Interviewer: The target is a Nudix hydrolase domain-containing protein: MTRGNVWLAVAGLVENDRGEWLVVKKKYGGLKGTWSLPAGFVNMGETIDQAVQREVLEETGIKAEVLYIMGVRTGVIKNQISDNMIIFSMRPVEENHRIQVQEDELEEVAWMEPSELALRNDISKMLPKIVDNKREFGLMRQPTMDPGKQFQYTHYQLFL

The starting design is a 63-residue minibinder: GAEDRILELVKRYLKAGQTKEAMDSLVDFFENHDPSAQLIIKLKEAYLEYAPGKVNFILNLFQ

Backbone model:
């Protein structure tokens, strides 16, 4: 049964106190050899903000917290696959920013200034758009609440 | 055809826990073929079933 034609993924824009962005260089795929954001599919049993925190930690070793949803990338691959990605603004939770590269999938992980990224020729085409359009606000994480026991949510998070 | 063969090979590797071999086979295939949407969908399903911790590999092929 072919149920995998609607995708939900997340990407994390982690910005440190120096204004640098956490970027990864892929070993494989369409972005092989180019810098992009840490990203991955949302797994069963987690919310999108849980997914992006997990992906950033797994790929880069950086423990980061979500600040807001800054945007959505949506597209269709080969007229059949609905490819949706929620993009989060994030910041590191620890003073020490020790990178630990997931070497199975990544060639390198680095902190880079957005101005440097905008000048490079080896970056994903989404990054210059983010540099040009980044704001210090978006859909904000709301306090945790339970919308009703009848719905049986084990996790529930509003972004408004 | 070639898509059926690569799908079966990848499934065999994933069932055996040979995720690096599966990945290498797919990288080679995608460098030499333009895959159908059906293959992409089936590959994601295979990863979700046999190696869910590696499913991001499918996402990375298209970013």
């Amino acid at each position: 049964m072919t149920r995998g034609n609607v995708w939900l993924a997340v990407a994390g824009l982690v910005e440190n106190d120096r204004g640098e962005w956490l970027v990864v260089k892929k070993k494989y795929g369409g972005l092989k050899g180019t810098w992009s954001l840490p990203a991955g599919f949302v797994n069963m049993g987690e919310t999108i903000d849980q997914a992006v925190q997990r992906e950033v930690l797994e790929e880069t070793g950086i423990k980061a917290e979500v600040l807001y949803i800054m945007g959505v990338r949506t597209g269709v691959i080969k007229n059949q696959i609905s490819d949706n990605m929620i993009i989060f603004s994030m910041r590191p939770v620890e003073e020490n920013h020790r990178i630990q590269v997931q070497e199975d999938e990544l060639e390198e992980v680095a902190w880079m200034e957005p101005s440097e990224l905008a000048l490079r020729n080896d970056i994903s085409k989404m990054l210059p758009k983010i540099v040009d359009n980044k704001r210090e606000f978006g859909l904000m994480r709301q306090p945790t609440m339970d919308p009703g026991k009848q719905f049986q949510y084990t996790h529930y998070q509003l972004f408004l | 055809g070639a898509e059926d063969r690569i799908l079966e090979l990848v499934k065999r590797y994933l069932k055996a826990g040979q995720t690096k071999e599966a990945m290498d086979s797919l990288v080679d295939f995608f460098e030499n073929h333009d895959p159908s949407a059906q293959l992409i969908i089936k590959l994601k399903e295979a990863y979700l079933e046999y190696a869910p911790g590696k499913v991001n590999f499918i996402l990375n092929l298209f970013q």

How does it sit?

Designer: Its fourth helix lies against target Trp7, Tyr28 and Phe41. Helix 3 meets target Lys78, Gln80 and Ile81, while helix 2 also reaches Tyr28. All structures and binding outcomes here come from computation, and none is measured.

Interviewer: What about the first round, Ala37Glu with Glu45Leu in binder helix 3?

Designer: Ala37 rests against target Lys78 and Gln80, while Glu45 grazes target Met1 and Thr2. The pair is predicted to be strongly deleterious. No reliable pose emerges, so contacts cannot explain why.

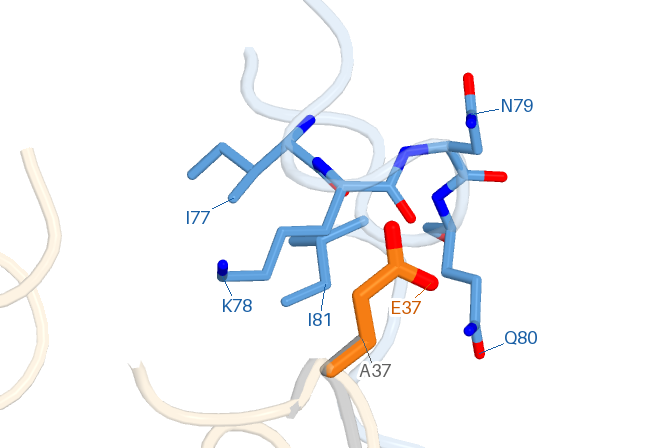
Ala37Glu overlaid on the earlier pose near target Lys78 and Gln80, with the old side chain gray, the new orange and target residues blue. The close-ups each come from a single predicted structure, whose polar contacts are dashed; the description keeps to bonds found in a majority of the models.

Interviewer: And Met23Arg, in helix 2?

Designer: Met23 leans on target Tyr28. The replacement is predicted to be neutral and is not kept. Arginine retains that contact and hydrogen-bonds to the backbone of target Asp104, apparently without net gain.

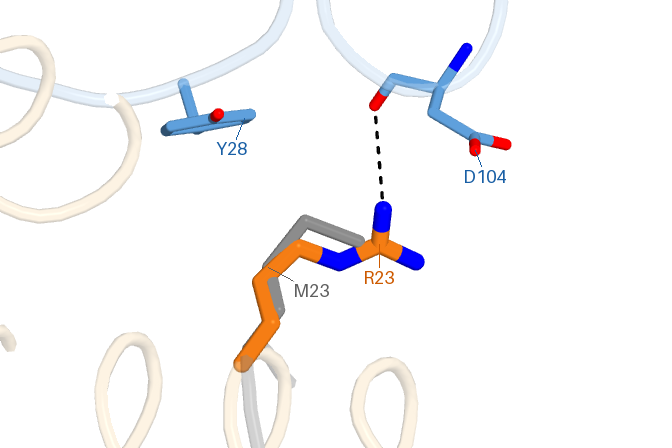
Met23Arg beside target Tyr28 and Asp104.

Interviewer: How about Pro35Ile with Val55Ser?

Designer: Pro35, in a loop, makes a backbone hydrogen bond to target Lys78, and Val55, in helix 4, touches target Phe41. Together the changes are predicted to be deleterious. The bond survives, but serine scarcely reaches Phe41 and binder Val27 leaves target Tyr28. Reduced nonpolar contact may be responsible.

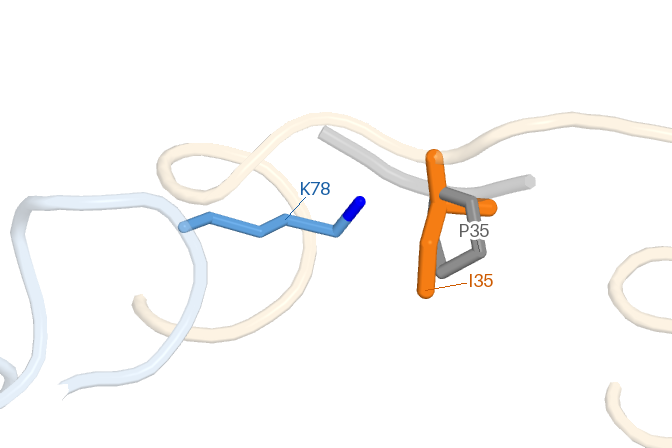
Pro35Ile beside target Lys78.

Interviewer: What do Asp34Glu and Leu59Phe do?

Designer: Loop residue Asp34 forms a salt bridge with target Lys78. Leu59, in helix 4, contacts target Trp7, Ala9, Gly40 and Phe41. This pair is predicted to be beneficial, giving the best design so far. Glutamate keeps the bridge, while phenylalanine trades Trp7 for target Ala39 and Met85. The ring may fill this largely nonpolar pocket better, although some packing elsewhere is lost.

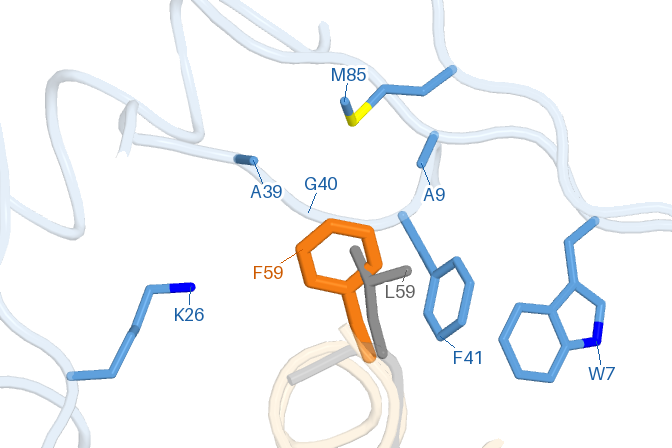
Leu59Phe among target Trp7, Ala9, Ala39, Phe41 and Met85.

Interviewer: From there, what of Ile41Met with Glu45Leu?

Designer: In helix 3, Ile41 meets target Gly4, Asn5 and Ile81, and Glu45 now hydrogen-bonds to target Thr2. The predicted effect is strongly deleterious. Methionine keeps the same partners, while leucine touches Thr2 and Gly4 without the bond. Glu45Leu is a suspect, having appeared in two large setbacks, but neither isolates it.

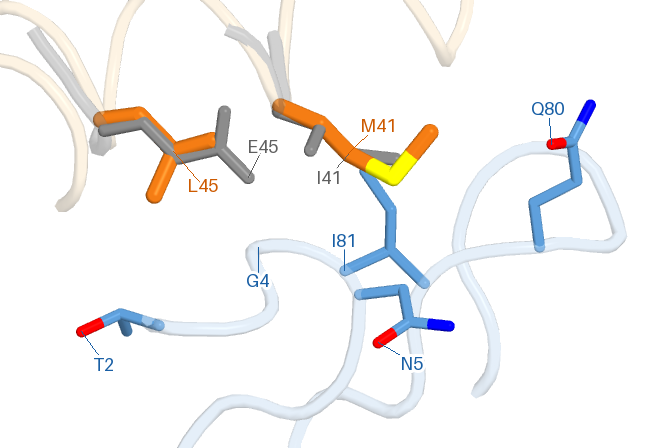
Ile41Met and Glu45Leu near target Thr2, Gly4, Asn5 and Ile81.

Interviewer: What happens with Phe59Leu alone?

Designer: Phe59 occupies the pocket reaching target Ala39 and Met85. Reverting is predicted to be deleterious. Leucine regains target Trp7 but loses those two, which supports phenylalanine as the source of the earlier gain.

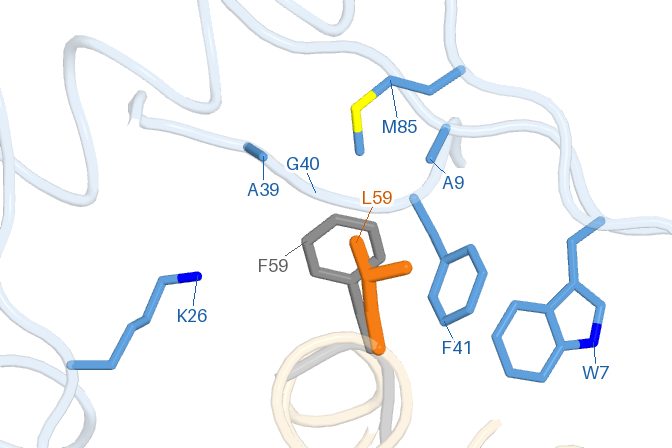
Phe59Leu among target Trp7, Ala39, Phe41 and Met85.

Interviewer: And the binder's Val55Glu?

Designer: Val55 sits against target Phe41, and this change is predicted to be deleterious. Glutamate still touches the ring, but binder Lys54 loses its salt bridge to target Asp104. As with serine, a polar group probably suits this aromatic surface poorly.

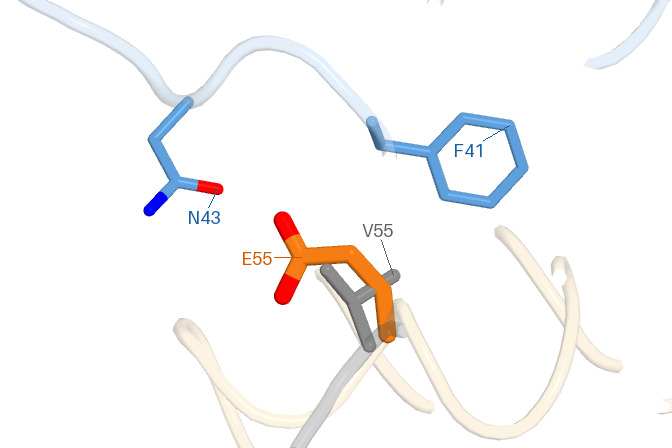
Val55Glu near target Phe41 and Asn43.

Interviewer: How does Glu45Asp with Phe59Arg fare?

Designer: Glu45 bonds to target Thr2, and Phe59 fills its pocket. The combination is predicted to be deleterious. Aspartate preserves the bond. Arginine loses target Ala9, Ala39 and Met85 and brings positive charge near target Lys26, making it the likelier cause.

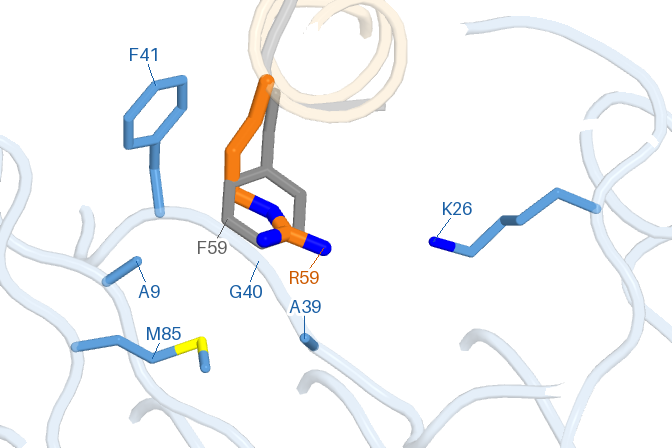
Phe59Arg near target Lys26, Phe41 and Met85.

Interviewer: What about Ile40Trp, in helix 3?

Designer: Ile40 nestles among target Trp7, Lys78 and Ile81. Tryptophan is predicted to be deleterious there. It keeps only Trp7, while binder Pro35 loses its bond to Lys78 and binder Phe59 loses target Met85. The bulk may shift the binder out of place.

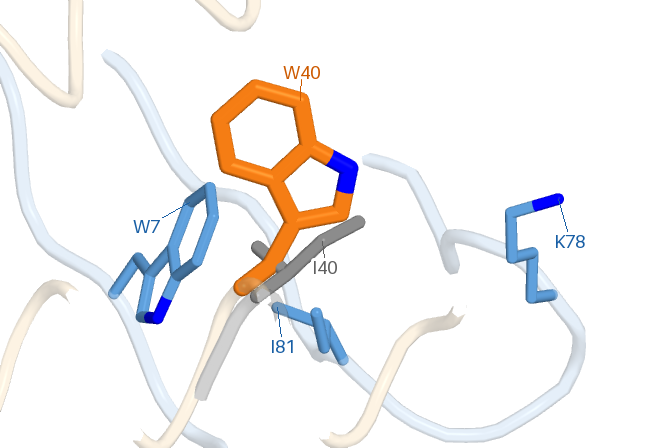
Ile40Trp among target Trp7, Lys78 and Ile81.

Interviewer: And Phe57Val, in helix 4?

Designer: Phe57 lies against target Tyr28. The replacement is predicted to be beneficial and is carried forward. Valine hardly reaches the tyrosine, but binder Met23 and Leu61 now contact it. Perhaps the smaller side chain lets them settle closer.

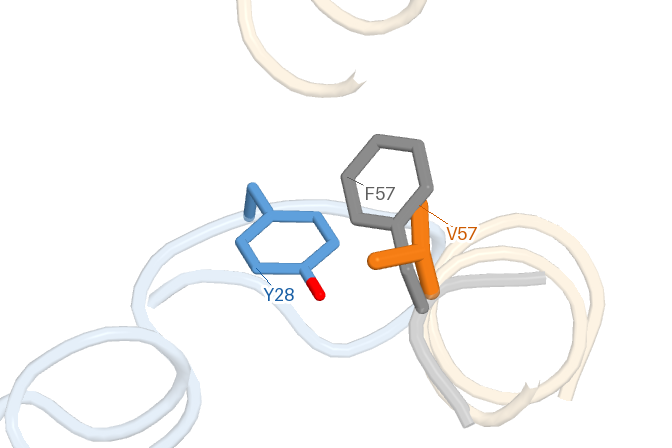
Phe57Val beside target Tyr28.

Interviewer: What does Met23Arg do on this background?

Designer: Met23 again touches target Tyr28. Here arginine is predicted to be beneficial, and it joins the best design so far. It contacts Tyr28 and the target Asp104 backbone as before, but adds a salt bridge to target Glu105. That charge pairing may explain the different outcome.

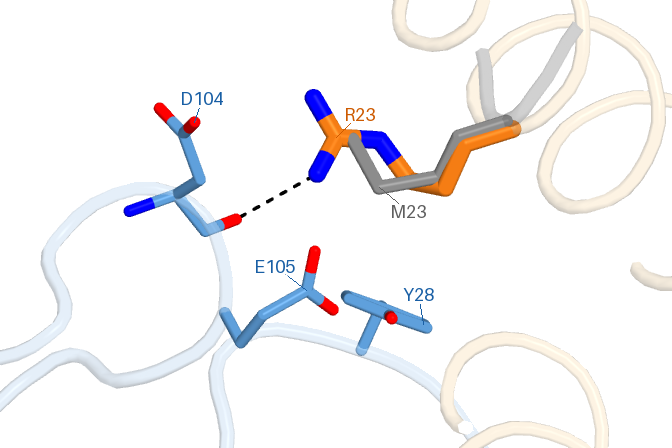
Met23Arg near target Tyr28, Asp104 and Glu105.

Interviewer: And Glu34Asp?

Designer: Glu34 pairs with target Lys78. Shortening it is predicted to be neutral, so glutamate stays. Aspartate makes the same salt bridge, suggesting that either length serves.

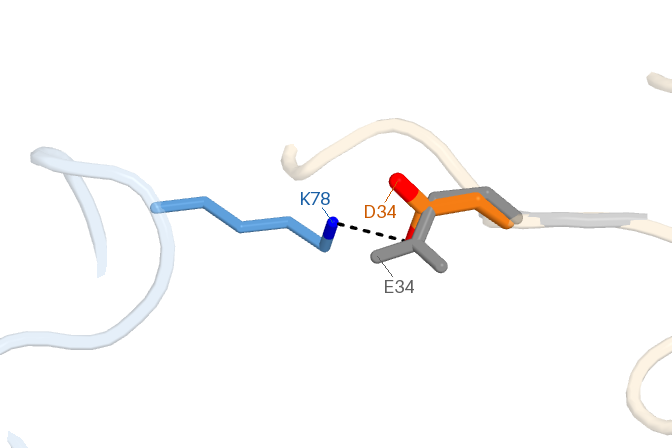
Glu34Asp beside target Lys78.

Interviewer: What follows from Ile58Thr with Phe59Gln?

Designer: Ile58 now contacts target Trp7 and Phe41, next to Phe59 in its pocket. This round is predicted to be strongly deleterious. Threonine only brushes Phe41, glutamine retains just target Gly40 and Phe41, and binder Asn60 loses its backbone bond to target Gly30. Both polar side chains probably match this hydrophobic patch poorly.

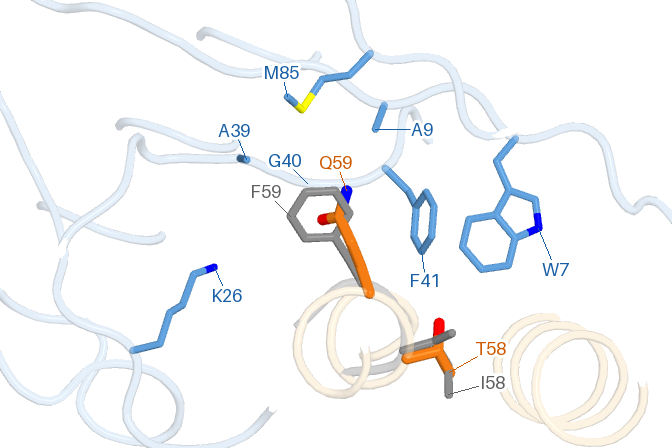
Ile58Thr and Phe59Gln near target Trp7, Phe41 and Met85.

Interviewer: And Phe59Val by itself?

Designer: Phe59 touches target Ala9, Ala39, Gly40, Phe41 and Met85. Valine is predicted to be strongly deleterious. Only Phe41 remains, and the Asn60 backbone bond to target Gly30 again disappears. Being nonpolar seems insufficient without the reach.

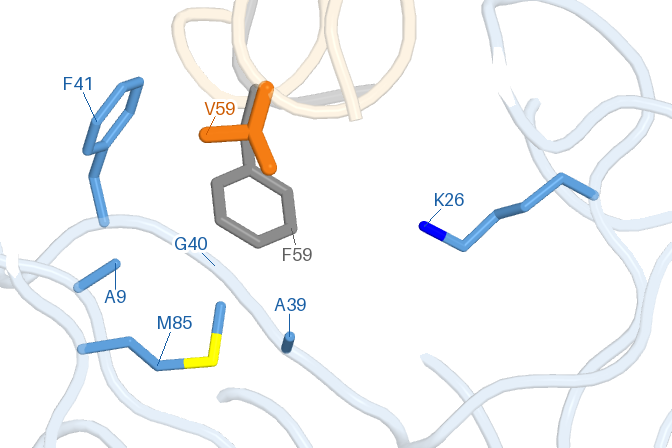
Phe59Val among target Ala9, Ala39, Phe41 and Met85.

Interviewer: How about Arg23Tyr with Asn60Val?

Designer: Arg23 engages target Tyr28, Asp104 and Glu105. Asn60, in helix 4, hydrogen-bonds to target Lys26, Tyr28 and Glu105, and through its backbone to Gly30. A strongly deleterious effect is predicted. Both new residues merely rest against Tyr28, so the lost polar network is a plausible cause, though their shares cannot be separated.

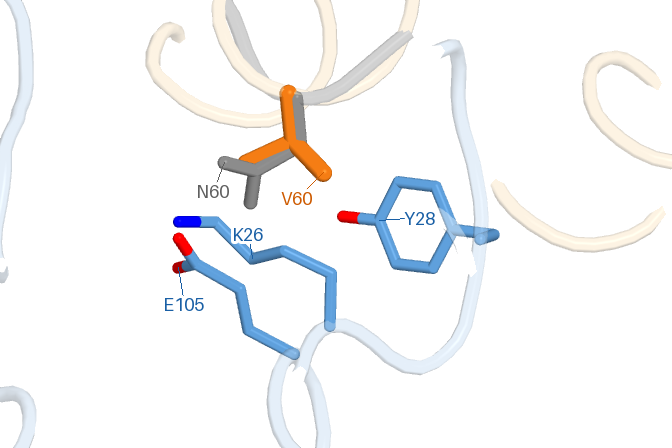
Asn60Val near target Lys26, Tyr28 and Glu105.

Interviewer: And Ile58Val with Asn60Ile?

Designer: Ile58 touches target Trp7 and Phe41, and Asn60 makes those same bonds. The pair is predicted to be neutral and is not adopted. Valine keeps both aromatic partners. Isoleucine lies against target Lys26, Tyr28 and Glu105 and preserves the backbone bond, though binder Arg23 loses its salt bridge. New packing and a restored bridge from binder Lys54 to target Asp104 may compensate.

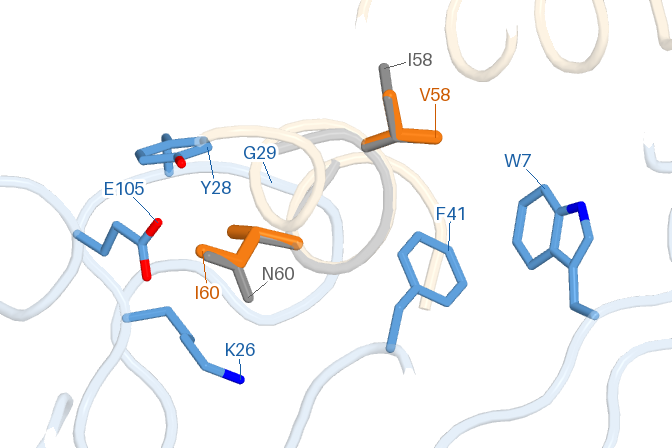
Ile58Val and Asn60Ile near target Trp7, Lys26, Tyr28, Phe41 and Glu105.

Interviewer: What about Ala37Thr?

Designer: Ala37 sits against target Lys78 and Gln80. Threonine is predicted to be deleterious. It exchanges Lys78 for target Ile81, while binder Pro35 and Gln38 lose their hydrogen bonds to Lys78 and Gln80, respectively. The branched side chain may crowd this corner.

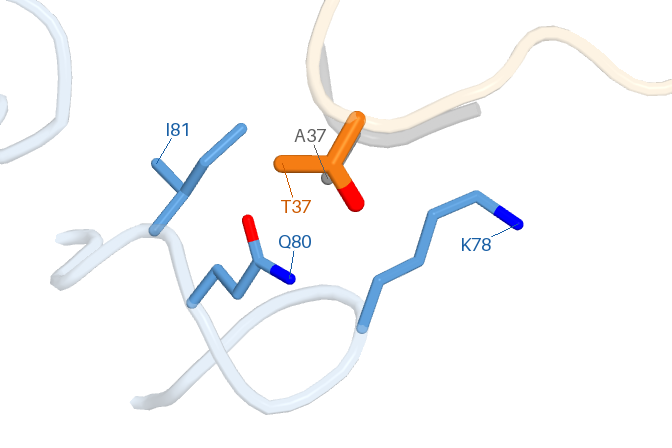
Ala37Thr beside target Lys78, Gln80 and Ile81.

Interviewer: Which design is best overall?

Designer: The one carrying Met23Arg, Asp34Glu, Phe57Val and Leu59Phe. It is predicted to bind far better than the start, with a confidently modelled interface.

Its sequence is: GAEDRILELVKRYLKAGQTKEARDSLVDFFENHEPSAQLIIKLKEAYLEYAPGKVNVIFNLFQ

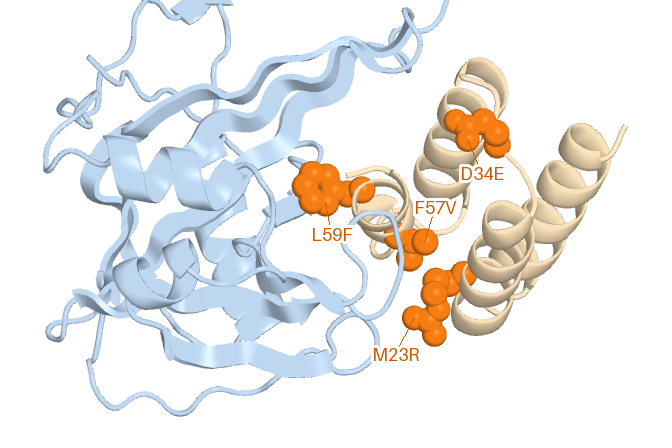
The whole final complex, with the target pale blue, the binder pale orange and side chains that differ from the start as orange spheres.

Interviewer: What does this target want from a binder?

Designer: The predictions favor a hydrophobic face on helix 4, with phenylalanine at 59 reaching target Ala39 and Met85, and nonpolar residues at 55 and 58 against target Phe41. Around target Tyr28, they prefer valine to phenylalanine at binder position 57, and arginine at 23 when it can pair with target Glu105. Binder position 60 accepts asparagine or, alongside Val58, isoleucine, both keeping the backbone bond to target Gly30.

Near target Lys78, they favor either acid at binder position 34, alanine at 37 and isoleucine at 40. Less certainly, an acid suits position 45, facing target Thr2. They disfavor extra bulk at 37 or 40, polar groups on the hydrophobic face, and a smaller or positively charged residue at 59.